Designing a minibinder against a DUF3168 domain-containing protein

The binder covers a face of the target made of β-strands and their neighboring loops, where aromatic and aliphatic side chains lie among charged ones. The target is a DUF3168 domain-containing protein from Sphingomonadales, possibly just one domain of it, and the binder is a 67-residue, three-helix miniprotein. All structures and outcomes here are predictions from computation, and none has been checked by experiment.

Target sequence: MSAMALQAALVTALSARLGTMVSGIFDGPPVRAAFPYVSIGGWASGDWSHKTGRGREHRLAVTIWDDGGRPGRLHGLMAEAEAAIEGIGEIAGAELASIAFVRSRIIRDADGPWAGIIEYRVRVAG

Starting binder: MFDLSEGIARLQARMRAAGGEKARERYLAFEAVLKRLYEEGASEEDYRRAYEEAEREFEEALRRRRQ

Folding the sequences together gives this model.
Amino acid sequence: MSAMALQAALVTALSARLGTMVSGIFDGPPVRAAFPYVSIGGWASGDWSHKTGRGREHRLAVTIWDDGGRPGRLHGLMAEAEAAIEGIGEIAGAELASIAFVRSRIIRDADGPWAGIIEYRVRVAG
Amino acid sequence: MFDLSEGIARLQARMRAAGGEKARERYLAFEAVLKRLYEEGASEEDYRRAYEEAEREFEEALRRRRQ
């Protein structure tokens, strides 16, 4: 329940800030999207999800994909995405306790496209 | 430490590189495993094991396509 609301909030915030800068913001990997684009990872936290004793803790990743020989555009796009995510103040149907940056990095698998990965830890009451 | 988000990105890149419906189905099967692990309250070790199995499956599939 809170995961669906969190995803909707992510799509809304990322679209508002990056919508004109990317070809799309997708739930999971699109088959055919022009670079740059954003995908939202759909996994959750591991075995410590109830450590707060009163809510849920989610781990999520937002990944920005780009092509080319250098990850030139990714640095700016990642900064914009971080600002969008950190600006989320509420999630429908749940009390947002915190959104905490974990880490970010840029990787490339073999000769494939560049992936800018931004990871957050989100806690919701309830 | 195991980096699940990096692993997921690498598998997505490999899905795109391989192309076609079989590659997409393989990736979605991996996502289904992750969802199940989340529902079960699985440990970080369980996530790592799931990723390693998926990685092996993608590598094997890529070898077969080259041959």

At the start, binder helix 1 makes most of the contacts, running past target W43, I117, W65, I107, D109 and P29. Helix 2 reaches target P29, V31 and A44. Each trial is made on the best design so far, called the baseline, and compared with it. Substitutions are always in the binder.

1. D46E/A61I is predicted to strengthen binding. Both positions are in helix 3, and neither has a steady contact with the target before or after. Elsewhere, binder S5 settles against target E119, and binder R16 trades its hydrogen bond to target Y37 for one to the A33 backbone, while also packing on F35. Binder I8 leaves target W43. Any benefit is presumably indirect and cannot be assigned to either substitution. Both enter the baseline.

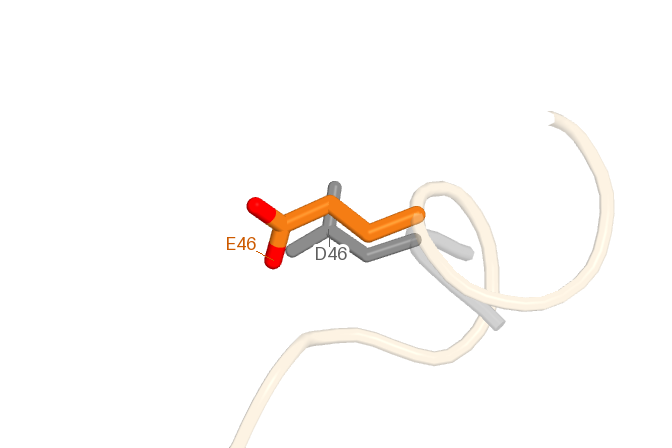
D46E, with the old binder laid onto the new pose and no target residue near enough to draw; close-ups show old side chains in gray, new ones in orange and target residues in blue. Dashes in these pictures mark polar contacts in a single prediction; the text goes by what most predictions agree on, which may be fewer bonds.

2. A13V/R14V/E21R/Y38N is a far poorer predicted binder. The variant cannot be placed reliably on the target, so its contacts are unknown. In the baseline, A13 rests on target W65, R14 forms a salt bridge with target D109, E21 grazes target V31, and Y38 lies against target A44 and R59. Losing the charge at 14 or the ring at 38, or crowding position 13, could each contribute. The baseline stands.

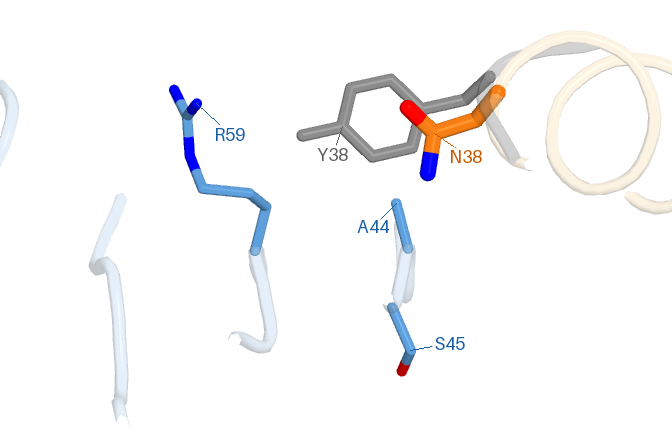
Y38N, with the variant laid onto the earlier design's pose, beside target A44, S45 and R59.

3. A9S is predicted to weaken binding greatly. Serine in this helix 1 position touches target W65 and I117, just as alanine does, so the difference probably lies in chemistry. A hydroxyl pressed against nonpolar side chains gives up water with little in return, and serine also favors a helix less. Alanine stays.

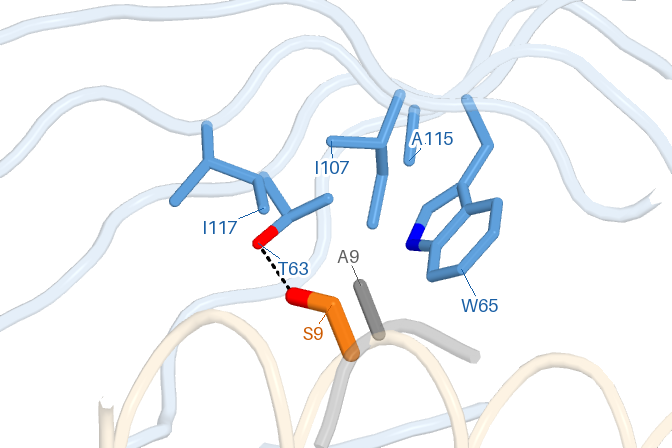
A9S among target T63, W65, I107, A115 and I117.

4. S5A is a better predicted binder. Near the start of helix 1, serine hydrogen-bonds to target E119 and packs against it, whereas alanine keeps only the packing. Binder Q12 gains a hydrogen bond to target W65, while binder R10 loses its packing on target D109 and binder R16 its bond to the target A33 backbone. The hydroxyl appears dispensable, and alanine may help by steadying the helix. S5A is carried forward.

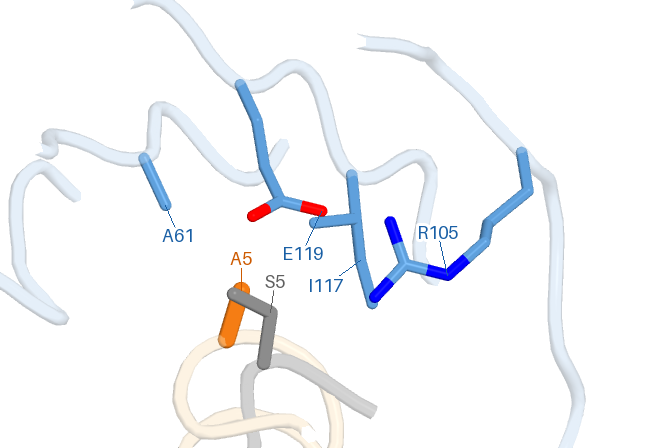
S5A beside target A61, R105, I117 and E119.

5. R10V/G20K is expected to be a weaker binder. Arginine in helix 1 lies along target I107 and forms a salt bridge with D109, but the short, neutral valine only brushes them. At loop position 20, glycine grazes target V31 and lysine finds no steady partner. Binder E31 also comes close to the like-charged target D27. The loss of arginine is a plausible cause, though the loop may miss its flexible glycine too. Neither substitution is kept.

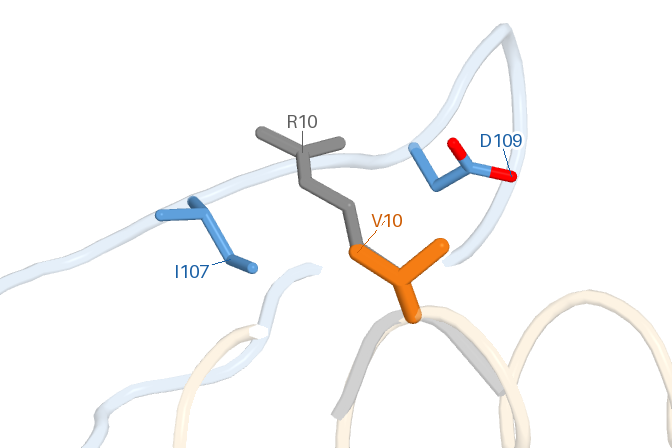
R10V beside target I107 and D109.

6. A13L is predicted to be harmful. Leucine keeps the contact that alanine makes from helix 1 to target W65, and reaches D109 and P113 as well. Touching more of the target does not pay here, perhaps because the larger side chain crowds a close fit and puts nonpolar bulk beside a carboxylate. The baseline keeps A13.

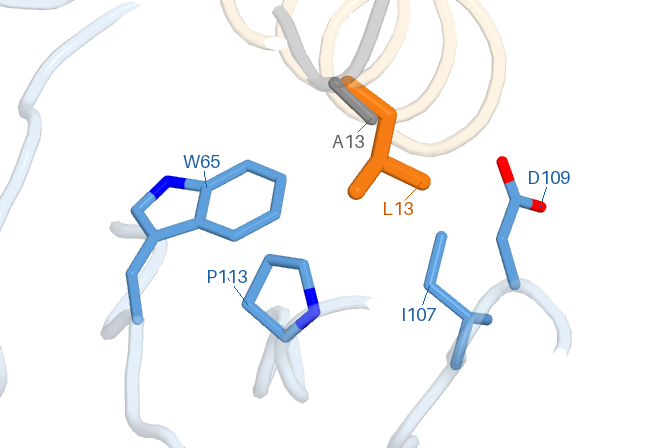
A13L among target W65, I107, D109 and P113.

7. L11I is predicted to weaken binding. Neither side chain has a lasting target contact from this helix 1 position. Binder Q12 loses its hydrogen bond to target W65, while binder I8 regains target W43 and binder R16 regains the target A33 backbone. These mixed shifts do not explain the result, and leucine is retained.

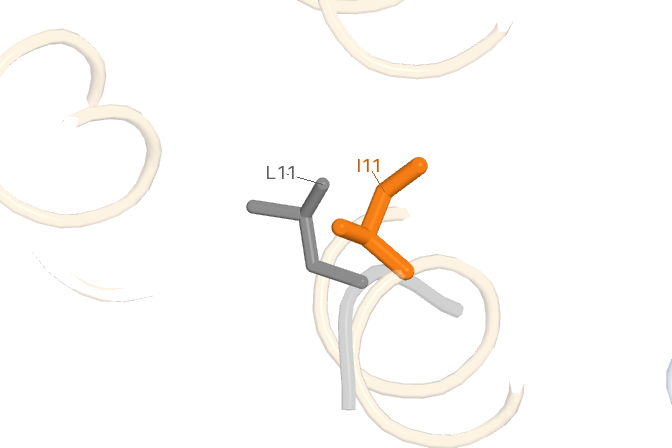
L11I, with no target residue near enough to draw.

8. Q12E/Y51F/L62R/R65A is expected to be a much weaker binder. Only position 12 touches the target. Glutamate there keeps the packing on target P29 and W65 and the hydrogen bond to W65, and adds a bond to S39, so lost contacts are not the explanation. Partly burying a charge may be costly, or the helix 3 substitutions may unsettle the binder itself. The baseline is unchanged.

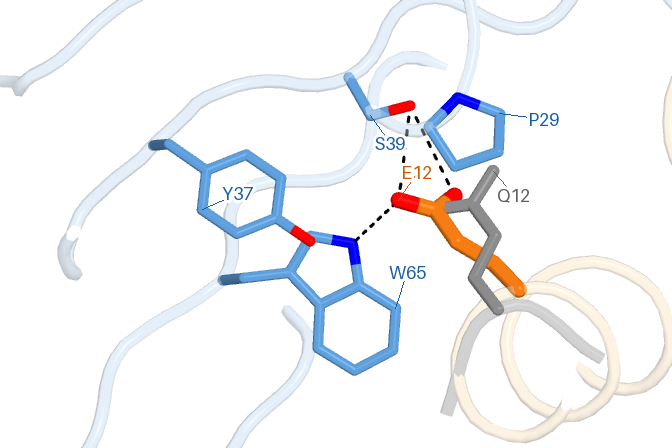
Q12E among target P29, Y37, S39 and W65.

9. D3N/L4M is a poorer predicted binder. Just before helix 1, D3 forms salt bridges with target R103 and R105, although it also sits near the like-charged E119. Asparagine gives up those bridges for a hydrogen bond to E119. At position 4, leucine and methionine both merely skim the target around G42 and A44. The attraction to the arginines seems to outweigh the nearby repulsion, but D3N is not tested alone. The pair is dropped.

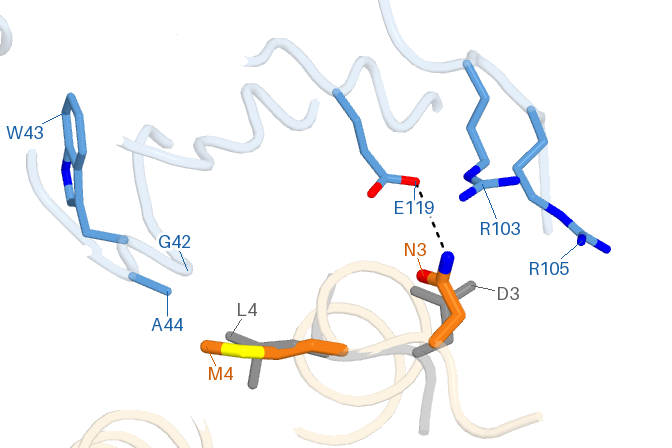
D3N/L4M near target G42, W43, A44, R103, R105 and E119.

10. I8L/E55S/F58L/I61M is predicted to be helpful. Leucine at 8 lies on target G42 as isoleucine does, and the helix 3 positions remain without steady target contacts. Binder R10 recovers its packing on target D109, binder R16 bonds to the target A33 backbone again, and binder K35 meets target A44. Binder Q12 loses its bond to target W65. The helices may sit together more favorably, but no single substitution can be credited. All four join the baseline.

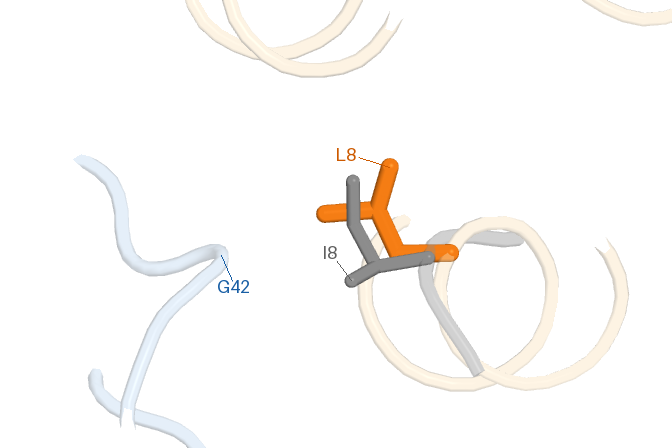
I8L beside target G42.

11. M15D is expected to bind more weakly. Methionine in helix 1 packs against target P29, whereas aspartate holds no steady contact. Binder R24 also loses its packing on target V31, and binder R16 its bond to the target A33 backbone. A short, charged side chain is probably a poor substitute for a flexible, nonpolar one against a proline ring. M15 stays.

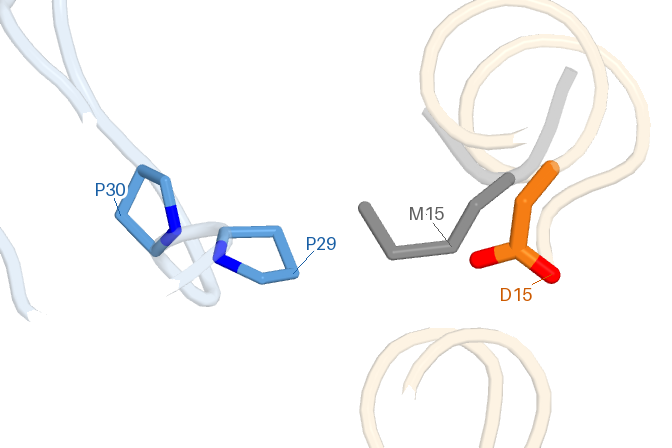
M15D near target P29 and P30.

12. D3L/A9S/R10P/Y27W is predicted to be very harmful. No dependable bound arrangement emerges, so the new contacts cannot be described. The variant removes the charges that pair binder D3 with target R103 and R105 and binder R10 with target D109. It also puts proline inside helix 1 and enlarges binder Y27, which rests on target P29. A9S alone is already strongly unfavorable in trial 3, so the share of the others is unclear. None is kept.

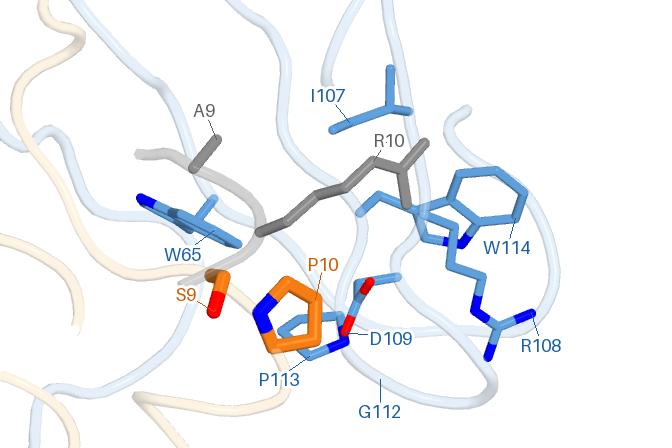
R10P and A9S, with the variant laid onto the earlier design's pose, near target W65, I107, D109 and P113.

13. Q12M is predicted to be harmless, with about the same binding as the baseline. Glutamine packs on target P29 and W65 and hydrogen-bonds to S39. Methionine preserves the packing without the bond, which suggests that filling this space with a neutral side chain matters more than polarity. With no clear gain, Q12 remains.

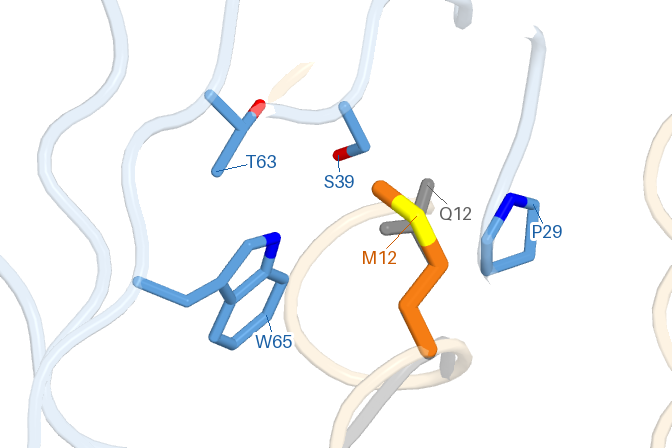
Q12M among target P29, S39, T63 and W65.

14. A5V/E6Q/A9L/G20S is a much poorer predicted binder. Valine at 5 touches target I117 in addition to E119. Glutamine at 6 loses glutamate's salt bridge with target R105 and makes only glancing contact with I107. Leucine at 9 keeps target I117 but exchanges W65 for T63, while position 20 still just grazes target V31. Binder R10 comes off target I107 too. Extra bulk at 5 and 9 may displace helix 1, though the lost charge could matter as much. The baseline stands.

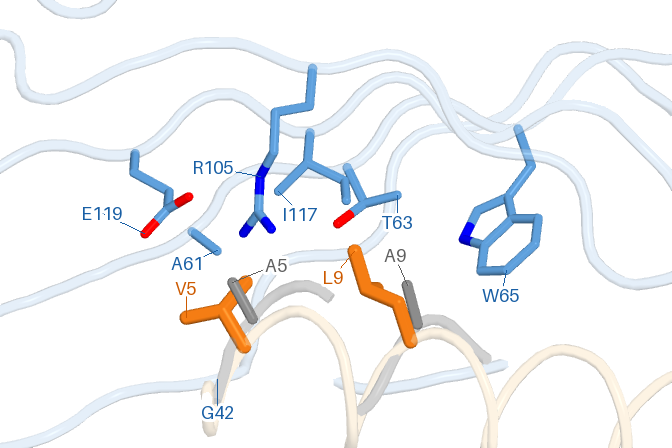
A9L and A5V near target T63, W65, R105, I117 and E119.

15. L11I/L34I leaves predicted binding essentially unchanged. Neither position, in helices 1 and 2 respectively, contacts the target steadily with either side chain. Binder Q12 regains its bond to target W65 and binder Y38 reaches target S45, while binder K35 and E39 leave target A44. L11I is unfavorable alone in trial 7, so its effect may depend on L34I or on the substitutions adopted since. The pair is not carried forward.

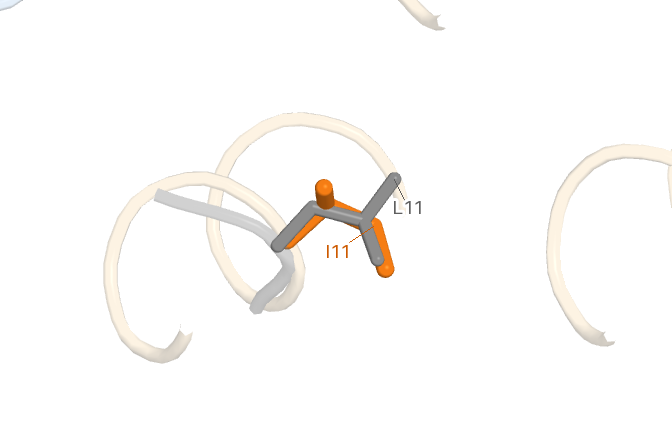
L11I, with no target residue within drawing range.

16. D3Q/L4V/E21L/E39L is predicted to weaken binding. Glutamine at 3 offers only a hydrogen bond to target R103 in place of the salt bridges. Valine at 4 gains packing on target W43, and position 21 stays at the fringe of target V31. In helix 2, leucine at 39 keeps target A44 but loses glutamate's packing on S45 and its bond to that residue's backbone. The result fits trial 9 in favoring a charge at 3, again without isolating it. The baseline is retained.

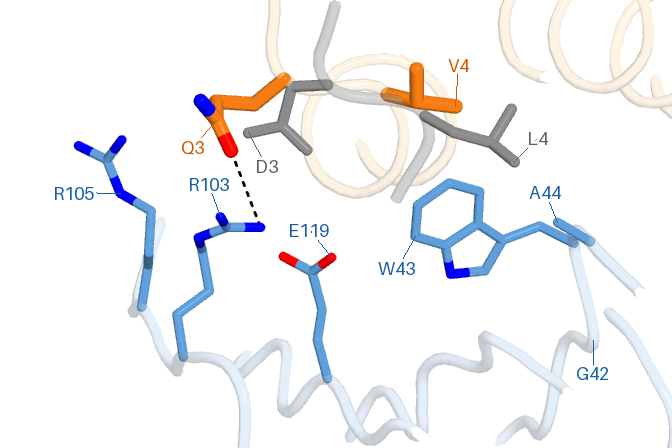
D3Q/L4V near target G42, W43, A44, R103, R105 and E119.

17. M15W is expected to be a weaker binder. Tryptophan still packs on target P29. Binder K35 loses target A44, but binder L4, R14 and R16 gain contacts with target W43, D109 and Y37, respectively, so the contacts give no clear reason. Taken with M15D, the result suggests that this site prefers a flexible, nonpolar side chain of moderate size. Methionine is kept.

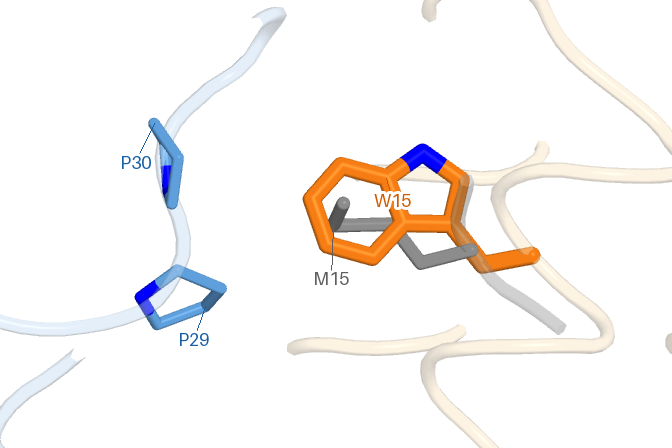
M15W near target P29 and P30.

18. E21P is predicted to be neither helpful nor harmful. Both side chains only brush target V31, and binder K35 loses its packing on target W43 and A44 without evident cost. Position 21 is at the start of helix 2, where proline is usually easier to accommodate than in mid-helix. The baseline does not change.

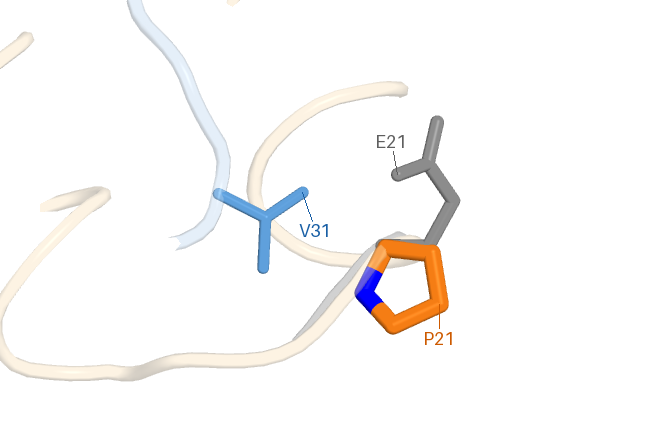
E21P beside target V31.

The best design overall is the baseline from trial 10, which differs from the start by S5A/I8L/D46E/E55S/F58L/A61M. It is a far better predicted binder than the starting design, and its interface is modelled with confidence.

Final binder: MFDLAEGLARLQARMRAAGGEKARERYLAFEAVLKRLYEEGASEEEYRRAYEEASRELEEMLRRRRQ

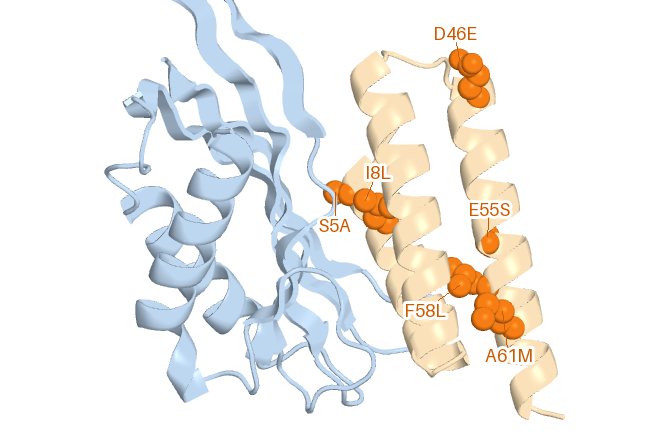
The final complex, with the target in pale blue, the binder in pale orange and side chains that differ from the start as orange spheres.

The predictions favor a binder whose first helix lies close against the target's strands. Alanine is preferred at binder position 9, against target W65 and I117, at 13, against W65, and at 5, against E119. Serine at 5 or 9 and leucine at 13 each fare worse alone. Binder position 12 takes glutamine or methionine against target P29 and W65, and position 15 does better with methionine than with aspartate or tryptophan.

Around this center, the predictions favor complementary charges: acidic binder D3 and E6 by the target's R103/R105 patch, and basic binder R10 and R14 by target D109. Every variant that removes one of these charges fares worse, though always alongside other substitutions.

The modelled interface is completed by binder L8 on target G42, binder R16 on target A33 and F35, and binder R24 and Y27 at the target P29 loop. Binder E31, K35, Y38 and E39 cover the target from G42 to S45, with Y38 also bonding to target R59. None of these positions is tested alone. Positions away from the interface may also matter, but added contacts are no guarantee of stronger predicted binding. The main things to avoid are a hydroxyl or extra bulk where helix 1 fits closely, and the loss of the flanking charges.